Scientist: The target is a HicB-like antitoxin domain-containing protein from Bacillaceae.

Target sequence: MPMYKFYAMIDREKLDGTGHYMVSFPDVENCFTYGEDMQEAVSNAHDALRELLIVEEQRGKGIPKASKLPDLVLKQGASYVLIEVNTDVKREAV

Starting antibody Fv: VH: QVQLQESGPGLVKPSETLSLTCAVSGYSISGLFSLGWIRQPPGKGLEWIGSIFLTGSTSYNPSLKSRVTISVDTSKNQFSLKLSSVTAADTAVYYCAGEELDDLDSYNWGQGTLVTVSS VL: QSVLTQPPSVSAAPGQKVTISCSGSSSFLKIFYVSWYQQLPGTAPKRLIYDNSERPSGIPDRFSGSKSGTSATLGITGLQTGDEADYYCGTDFAFRASVFGGGTKLEIK

Co-folded model of the target and the binder:
Amino acid sequence: MPMYKFYAMIDREKLDGTGHYMVSFPDVENCFTYGEDMQEAVSNAHDALRELLIVEEQRGKGIPKASKLPDLVLKQGASYVLIEVNTDVKREAV
Amino acid sequence: QVQLQESGPGLVKPSETLSLTCAVSGYSISGLFSLGWIRQPPGKGLEWIGSIFLTGSTSYNPSLKSRVTISVDTSKNQFSLKLSSVTAADTAVYYCAGEELDDLDSYNWGQGTLVTVSS
Amino acid sequence: QSVLTQPPSVSAAPGQKVTISCSGSSSFLKIFYVSWYQQLPGTAPKRLIYDNSERPSGIPDRFSGSKSGTSATLGITGLQTGDEADYYCGTDFAFRASVFGGGTKLEIK
Repeated sequence: MPMYKFYAMIDREKLDGTGHYMVSFPDVENCFTYGEDMQEAVSNAHDALRELLIVEEQRGKGIPKASKLPDLVLKQGASYVLIEVNTDVKREAV
Repeated sequence: QVQLQESGPGLVKPSETLSLTCAVSGYSISGLFSLGWIRQPPGKGLEWIGSIFLTGSTSYNPSLKSRVTISVDTSKNQFSLKLSSVTAADTAVYYCAGEELDDLDSYNWGQGTLVTVSS
Repeated sequence: QSVLTQPPSVSAAPGQKVTISCSGSSSFLKIFYVSWYQQLPGTAPKRLIYDNSERPSGIPDRFSGSKSGTSATLGITGLQTGDEADYYCGTDFAFRASVFGGGTKLEIK
């Protein structure tokens, strides 16, 4: 099964007036989450990316090309973390 | 066609736990990508409560996260919401919603159920 | 309040057209696909638009959606009295952080 690697951008921006860490992926549209601290933000980034890519593969959509870090336009103050996922899903009870 | 229907008590006392069930029909709940709860206080807008995903992971609205649990019972083809320590501010119409993995057109809401929090 | 801002109300005459805006920061809207929901009086919301501009089956093409910069827009042409409803923009539940706008009441006069 495919292994994917994409950079997450983790930034401390307000979400409804709180100080949460917001997560987005420069190369992956519609992939967004947050965490109350950096550890939770990274864990949620993994889950969000994996879930989105499962959907993209199942629906036959194209998977975006991952950028290398030097090719990204970096936002000052944000952290960039390489997130690795595979889309190997054993169907389970939801 | 996926159909969803909320059920549960219409009246809950302050400080108690609000508990609702969403029954899914026309489709196996284990094949749904996402299942969510949304609420709407009378005369106000929509507020997302939380979701549970095919992977088993959950995500909750930060403002409610400490009080919310969403779970799935695949044997009954149902999923549930528990919201603890309720106050009058939790009075709302509660909706369940679900999205199929295989069909983007299948994003459907239940009819909604009013829950009033009152002594 | 909401990171997505909508006007509280809009009005137009039957047969005319209207647009409803949904504003947010450009950094926020660049990463989201926007959905639009119609809530007729006394009913559950129904999705009109997903993925910024796509219509589910059964939604007529007089409903349209677009997104650019800091704004997403729902357009409704050929207004009918049955279009009188509340309209919400939002993100879909696949985001793990679903967000709704405050809603716009459409009055047909």

Colleague: All structures and binding outcomes here are computed predictions, with nothing measured in an assay.

Scientist: I number each chain sequentially, with H: for heavy, L: for light and no prefix for the target. The first design changes H:Leu54 to Glu and H:Tyr60 to His. The leucine grazes Glu92, and the tyrosine has no steady target contact. What happens?

Colleague: The pair is predicted to be harmless but no better, so the parent sequence, our best so far, stays. H:Glu54 only brushes Val89, and H:His60 finds no partner. The pose shifts, bringing H:Phe33 against Ile54 while H:Thr55 loses its packing on Glu51 and L:Phe28 leaves Leu15. These effects may cancel.

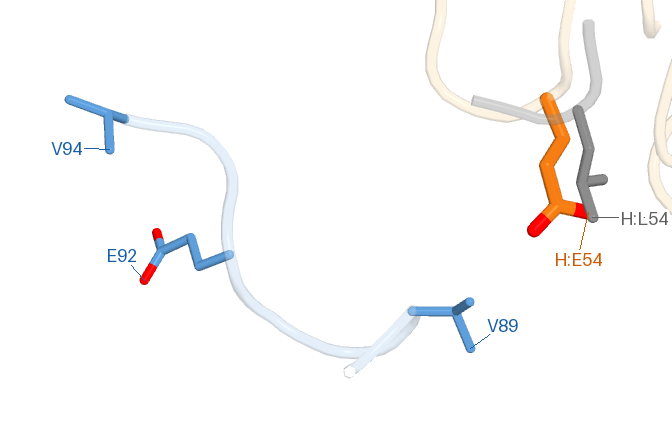
H:Leu54 to Glu, with the old side chain gray, the new one orange, and target Val89, Glu92 and Val94 blue. The close-ups each come from a single predicted structure, whose polar contacts are dashed; the text goes by what most predictions agree on, which may be fewer bonds.

Scientist: What about H:Ser57 to Ala with L:Arg96 to Glu? The serine hydrogen-bonds to Glu51, while the arginine forms a salt bridge with it and rests on Ala48.

Colleague: Predicted binding is about the same, and neither change is kept. H:Ala57 meets Asp47. L:Glu96 lies against Thr33 and Ala48 and hydrogen-bonds to Thr33, but sits near the like charge of Glu51. The pose shifts, and fresh packing on Met22, Phe32 and Val55 may offset the lost salt bridge.

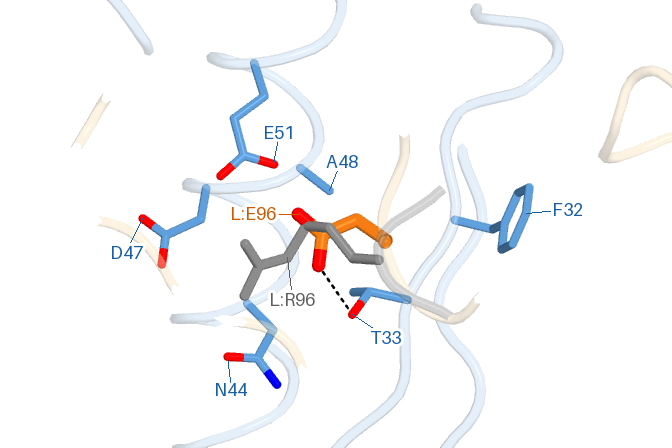
L:Arg96 to Glu, with target Thr33, Ala48 and Glu51.

Scientist: Next come H:Phe53 to Pro and L:Asp92 to His. The phenylalanine lies against Glu51, and the aspartate has no lasting contact with the target.

Colleague: This design is predicted to impair binding and is dropped. Its pose is too uncertain for contacts to be read. Proline might distort the second heavy-chain binding loop, but either change could be responsible.

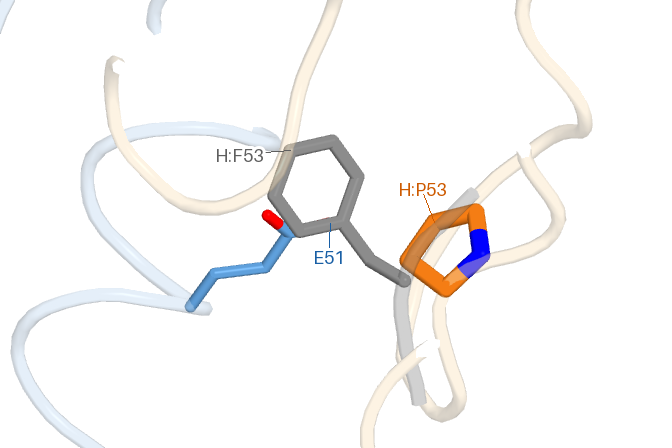
H:Phe53 to Pro, with target Glu51.

Scientist: And L:Phe95 to Thr alone? That ring, in the third light-chain loop, touches Asn30 and Phe32.

Colleague: It is predicted to improve binding, and this becomes the parent sequence. L:Thr95 keeps the contact with Phe32, and H:Asp102 now reaches Gln58. A smaller side chain may let the antibody settle more comfortably against the target.

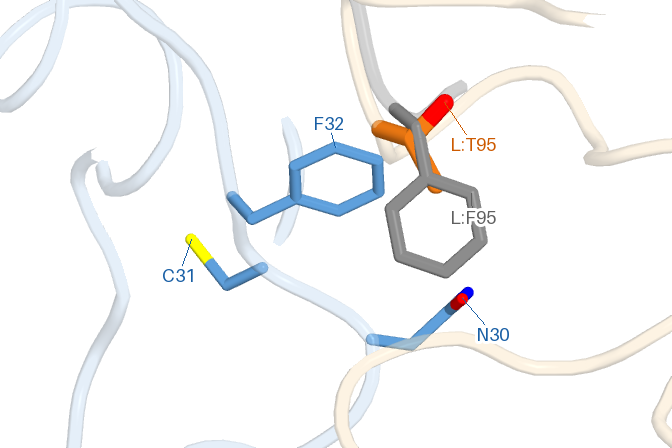
L:Phe95 to Thr, with target Asn30, Cys31 and Phe32.

Scientist: In the same loop, take L:Phe93 to Met and L:Ala97 to Met. The phenylalanine has no steady target partner, while the alanine touches Phe32 and Tyr34.

Colleague: Together they are predicted to be helpful, and both are carried forward. L:Met93 still makes no steady contact, but L:Met97 adds Met22 to the two aromatic rings. Better filling of this hydrophobic patch is a plausible reason, although the changes are not tested separately.

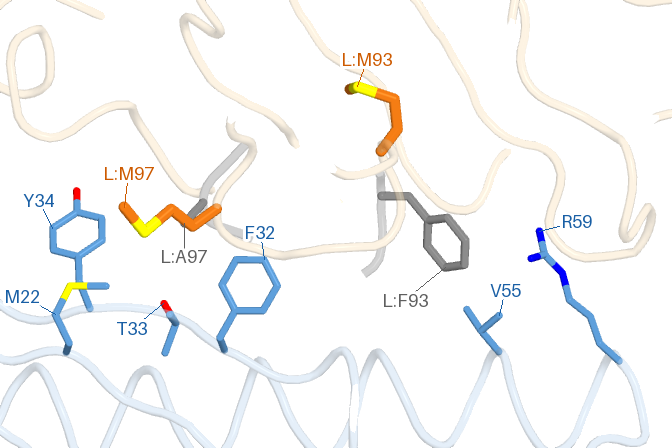
L:Ala97 to Met and L:Phe93 to Met, with target residues including Met22, Phe32 and Tyr34.

Scientist: Suppose we now change L:Thr95 to Phe, restoring the ring where threonine touches Phe32?

Colleague: The reversal is predicted to be harmful, so threonine stays. The ring now lies against Leu52 instead of Phe32. Threonine is favored in both backgrounds, which suggests that this position accommodates a bulky ring poorly.

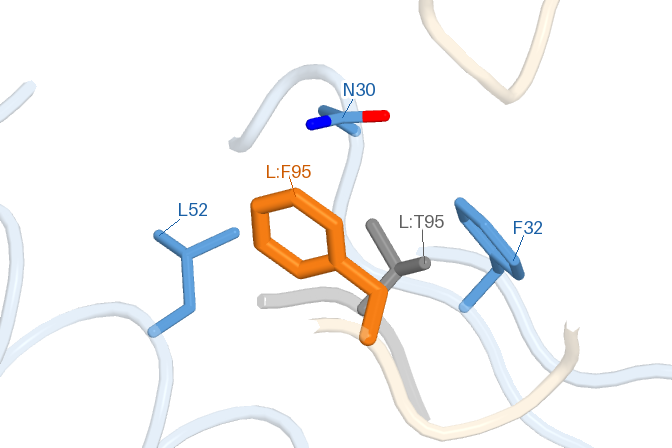
L:Thr95 to Phe, with target Asn30, Phe32 and Leu52.

Scientist: How about H:Asp103 to Val with L:Arg96 to Val? The aspartate grazes Arg59. The arginine runs along Thr33, Asp47 and Ala48 and pairs its charge with Glu51.

Colleague: That is predicted to impair binding severely, and the parent sequence stands. H:Val103 still only grazes Arg59. L:Val96 touches Ala48 and Glu51, without the salt bridge or the reach to Thr33 and Asp47. A short, branched side chain probably covers this surface poorly, though the heavy-chain change may contribute.

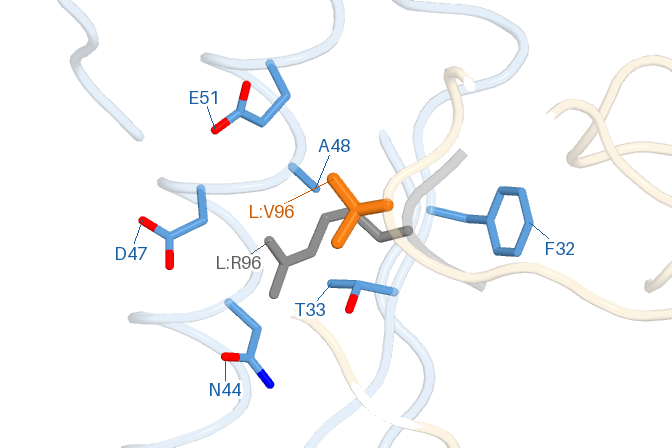
L:Arg96 to Val, with target Thr33, Asp47, Ala48 and Glu51.

Scientist: What does L:Lys30 to Gly do? This lysine in the first light-chain loop just brushes Glu29.

Colleague: It is predicted to be harmless, with no gain, and is not adopted. Glycine makes no steady target contact. Despite the opposite charges, the lysine's glancing contact apparently contributes little.

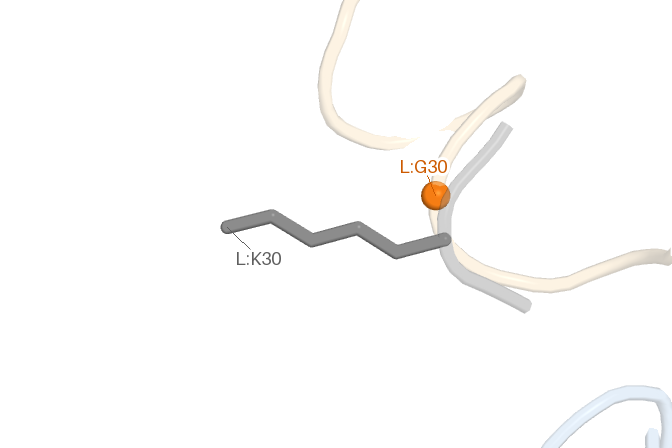
L:Lys30 to Gly, with no target residue near enough to be drawn.

Scientist: Now consider H:Leu54 to Tyr and L:Arg96 to Phe. The leucine currently rests on Val89, and the arginine still contacts Thr33, Asp47 and Ala48, with its salt bridge to Glu51.

Colleague: The combination is predicted to improve binding and becomes the parent sequence. H:Tyr54 lies against Ile54 and Arg91 and has a backbone hydrogen bond with Glu51. Its neighbor H:Thr55 gains packing and a hydrogen bond with Arg50, plus a backbone hydrogen bond with Glu51, although H:Pro62 leaves His20. L:Phe96 covers Asp47, Ala48 and Glu51. Even acidic residues offer carbon atoms for a ring to rest on, which may compensate for the salt bridge, but the credit belongs to the pair.

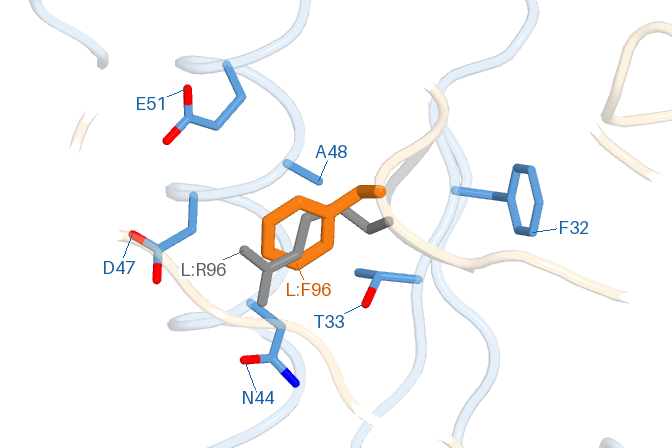
L:Arg96 to Phe, with target Asp47, Ala48 and Glu51.

Scientist: The next design combines H:Asp103 to Ser, H:Leu104 to Ala and L:Met97 to Leu. The aspartate skims Arg59, H:Leu104 presses against it, and the methionine now touches Leu15, Phe32 and Tyr34.

Colleague: These changes are predicted to be helpful, and all three enter the parent sequence. H:Ser103 and H:Ala104 hardly reach Arg59, while L:Leu97 contacts Met22 as well as Leu15, Phe32 and Tyr34. Leucine's shape may suit the hydrophobic patch better, though trimming the third heavy-chain loop could also matter.

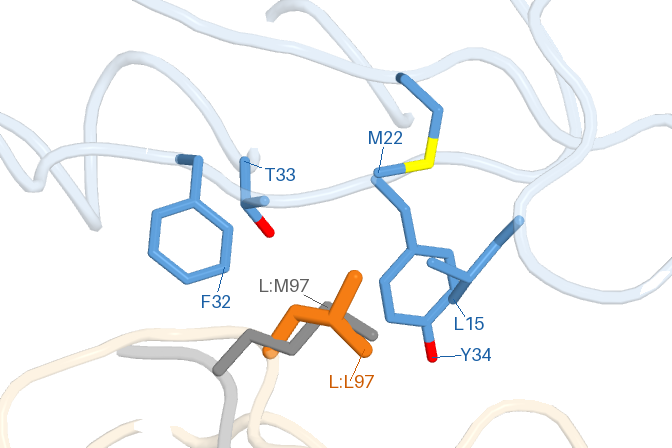
L:Met97 to Leu, with target Leu15, Met22, Phe32 and Tyr34.

Scientist: What of H:Thr55 to Arg with H:Ser57 to Pro? The threonine hydrogen-bonds to Arg50 and Glu51 and touches Val89. The serine touches Asp47 and hydrogen-bonds to Glu51.

Colleague: The pair is predicted to be harmful and is set aside. H:Arg55 reaches Ile54 and Lys90 but brings its positive charge close to Arg50. H:Pro57 touches Asp47 and Glu51 without the hydrogen bond, and H:Phe53 loses a backbone hydrogen bond with Arg91. Repulsion and lost hydrogen bonds are likely causes, perhaps along with proline's rigidity.

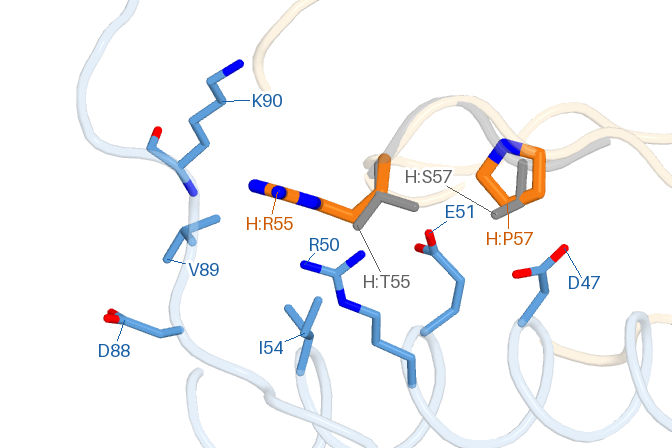
H:Thr55 to Arg and H:Ser57 to Pro, with target Asp47, Arg50 and Glu51.

Scientist: And H:Phe53 to Asn by itself? The phenylalanine lies against Glu51 and has that backbone bond with Arg91.

Colleague: It is predicted to be very harmful, so phenylalanine remains. H:Asn53 hydrogen-bonds to Glu51, but the packing and the Arg91 bond disappear. A new polar contact seems a poor substitute for the ring's broad surface.

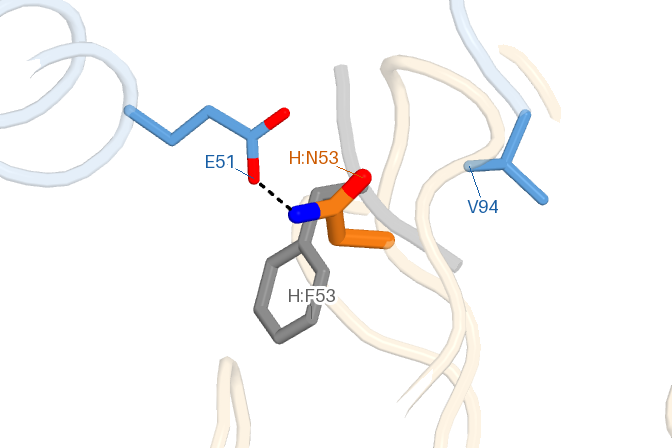
H:Phe53 to Asn, with target Glu51 and Val94.

Scientist: What happens with H:Ser57 to Ala alone, given the serine's contact with Asp47 and hydrogen bond to Glu51?

Colleague: This one is predicted to be harmless, and the parent sequence is unchanged. Alanine keeps the Asp47 contact and gives up the hydrogen bond. The hydroxyl appears dispensable, perhaps because neighboring residues also bond to Glu51.

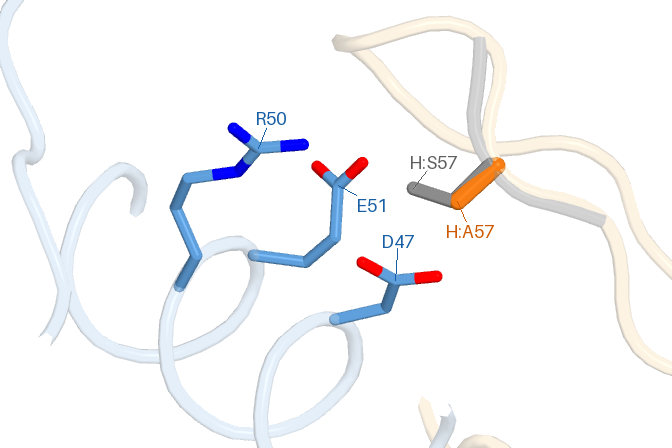
H:Ser57 to Ala, with target Asp47, Arg50 and Glu51.

Scientist: In each chain's first loop, try H:Phe33 to Ser and L:Phe32 to Leu. The heavy-chain ring touches Glu51 and Val55, and the light-chain ring meets the target's Phe32.

Colleague: Predicted binding hardly moves, and neither is taken up. H:Ser33 only skims Val55 and Arg59, L:Leu32 keeps the contact with Phe32, and H:Phe53 loses its Arg91 bond. Leucine may be an adequate hydrophobic substitute, but the contacts don't explain why the heavy-chain losses cost so little.

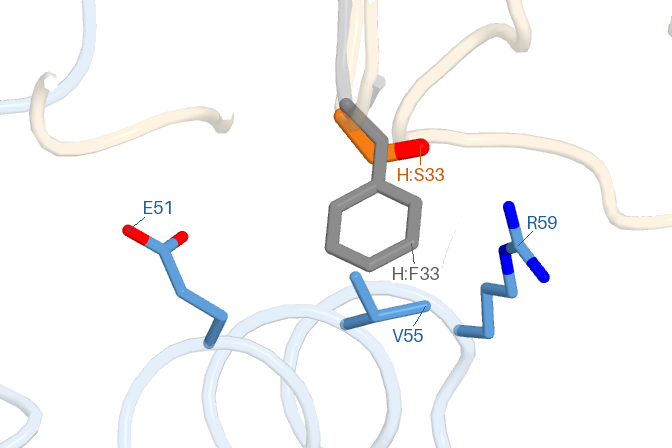
H:Phe33 to Ser, with target Glu51, Val55 and Arg59.

Scientist: How does H:Thr55 to Arg fare alongside L:Leu97 to Ile? The threonine bonds to Arg50 and Glu51, and the leucine sits among Leu15, Met22, Phe32 and Tyr34.

Colleague: The design is predicted to impair binding and is discarded. H:Arg55 again lies near the like charge of Arg50. L:Ile97 keeps both rings and gains Thr33, but loses Leu15 and Met22. Elsewhere L:Phe28 meets Phe32, while the bond from H:Phe53 to Arg91, the bond from H:Asp102 to Gln58 and the packing of L:Phe96 against Glu51 all go. Repulsion and isoleucine's different branching could both contribute.

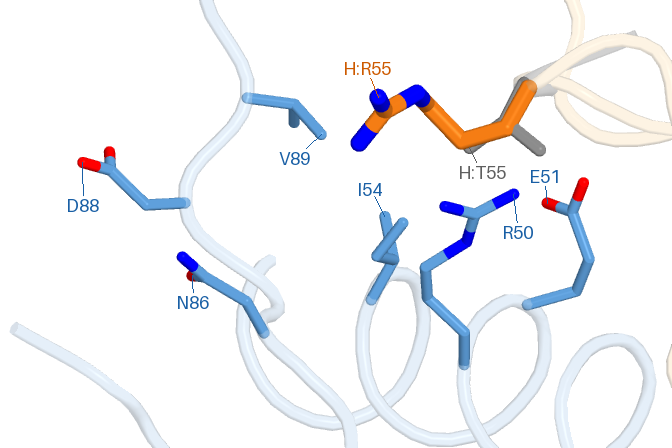
H:Thr55 to Arg, with target Arg50, Glu51 and Ile54.

Scientist: Take H:Tyr54 to Ile with L:Phe96 to Leu. The tyrosine touches Ile54 and has backbone hydrogen bonds with Glu51 and Arg91. The phenylalanine spans Thr33, Asp47, Ala48 and Glu51.

Colleague: Replacing both rings is predicted to be harmful, so they stay. H:Ile54 scarcely reaches Glu51, and L:Leu96 loses Thr33. H:Phe53 also loses its Arg91 bond, and H:Thr55 its Arg50 bond and its backbone bond with Glu51. Tyrosine may help position that whole loop, though its effect is not isolated.

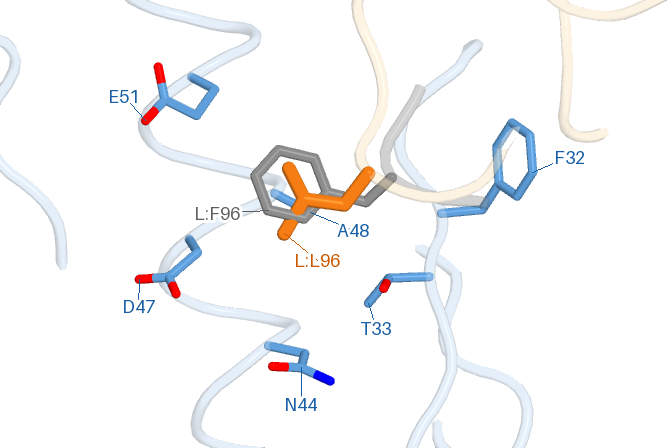
L:Phe96 to Leu, with target Thr33, Asp47, Ala48 and Glu51.

Scientist: What about H:Asp102 to Leu and H:Ser103 to Asp? The aspartate hydrogen-bonds to Gln58, and the serine brushes Arg59.

Colleague: They are predicted to be harmless without helping, so the parent sequence holds. H:Leu102 rests against Gln58, H:Asp103 merely brushes Arg59, and H:Phe53 loses its Arg91 bond. Packing may stand in for the hydrogen bond at Gln58.

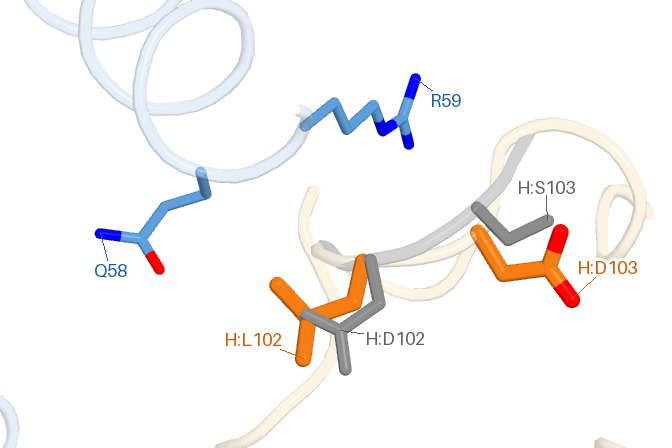
H:Asp102 to Leu and H:Ser103 to Asp, with target Gln58 and Arg59.

Scientist: Which design is best overall?

Colleague: The one carrying H:Leu54 to Tyr, H:Asp103 to Ser, H:Leu104 to Ala, L:Phe93 to Met, L:Phe95 to Thr, L:Arg96 to Phe and L:Ala97 to Leu. Together these are predicted to improve binding greatly over the start, with a confidently modelled interface.

Its sequence: VH: QVQLQESGPGLVKPSETLSLTCAVSGYSISGLFSLGWIRQPPGKGLEWIGSIFYTGSTSYNPSLKSRVTISVDTSKNQFSLKLSSVTAADTAVYYCAGEELDSADSYNWGQGTLVTVSS VL: QSVLTQPPSVSAAPGQKVTISCSGSSSFLKIFYVSWYQQLPGTAPKRLIYDNSERPSGIPDRFSGSKSGTSATLGITGLQTGDEADYYCGTDMATFLSVFGGGTKLEIK

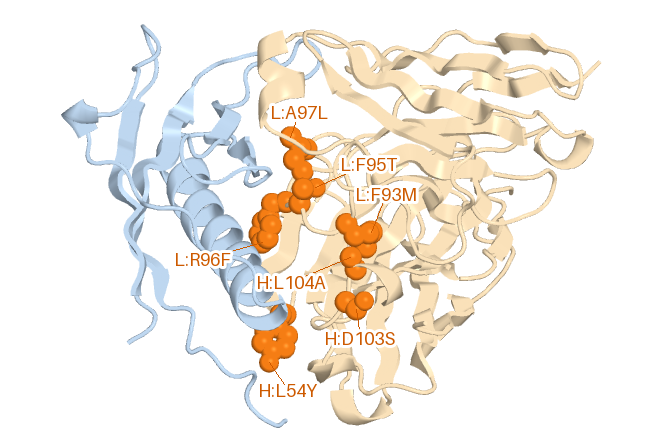
The whole final complex, with the target pale blue, the binder pale orange and side chains that differ from the start as orange spheres.

Scientist: So what does this target want from a binder?

Colleague: Around Glu51, the predictions favor aromatic packing supported by hydrogen bonds. The clearest case is H:Phe53, with H:Tyr54 and L:Phe96 favored as a pair and the small, polar H:Thr55 bonding to Arg50 and Glu51. On the patch formed by Leu15, Met22, Phe32 and Tyr34, they favor a hydrophobic side chain with the reach of L:Leu97, beside a compact L:Thr95. Modelled salt bridges from H:Glu99 to Arg59 and H:Lys65 to Glu40 persist, though no change tests them.

The predictions disfavor asparagine at H:53 and phenylalanine at L:95. From combined changes, they also caution against proline at H:53 or H:57, arginine at H:55 beside Arg50, valine or leucine at L:96, and isoleucine at H:54 or L:97. There appears to be more freedom at L:30 and H:102, and H:57 accepts alanine as readily as serine.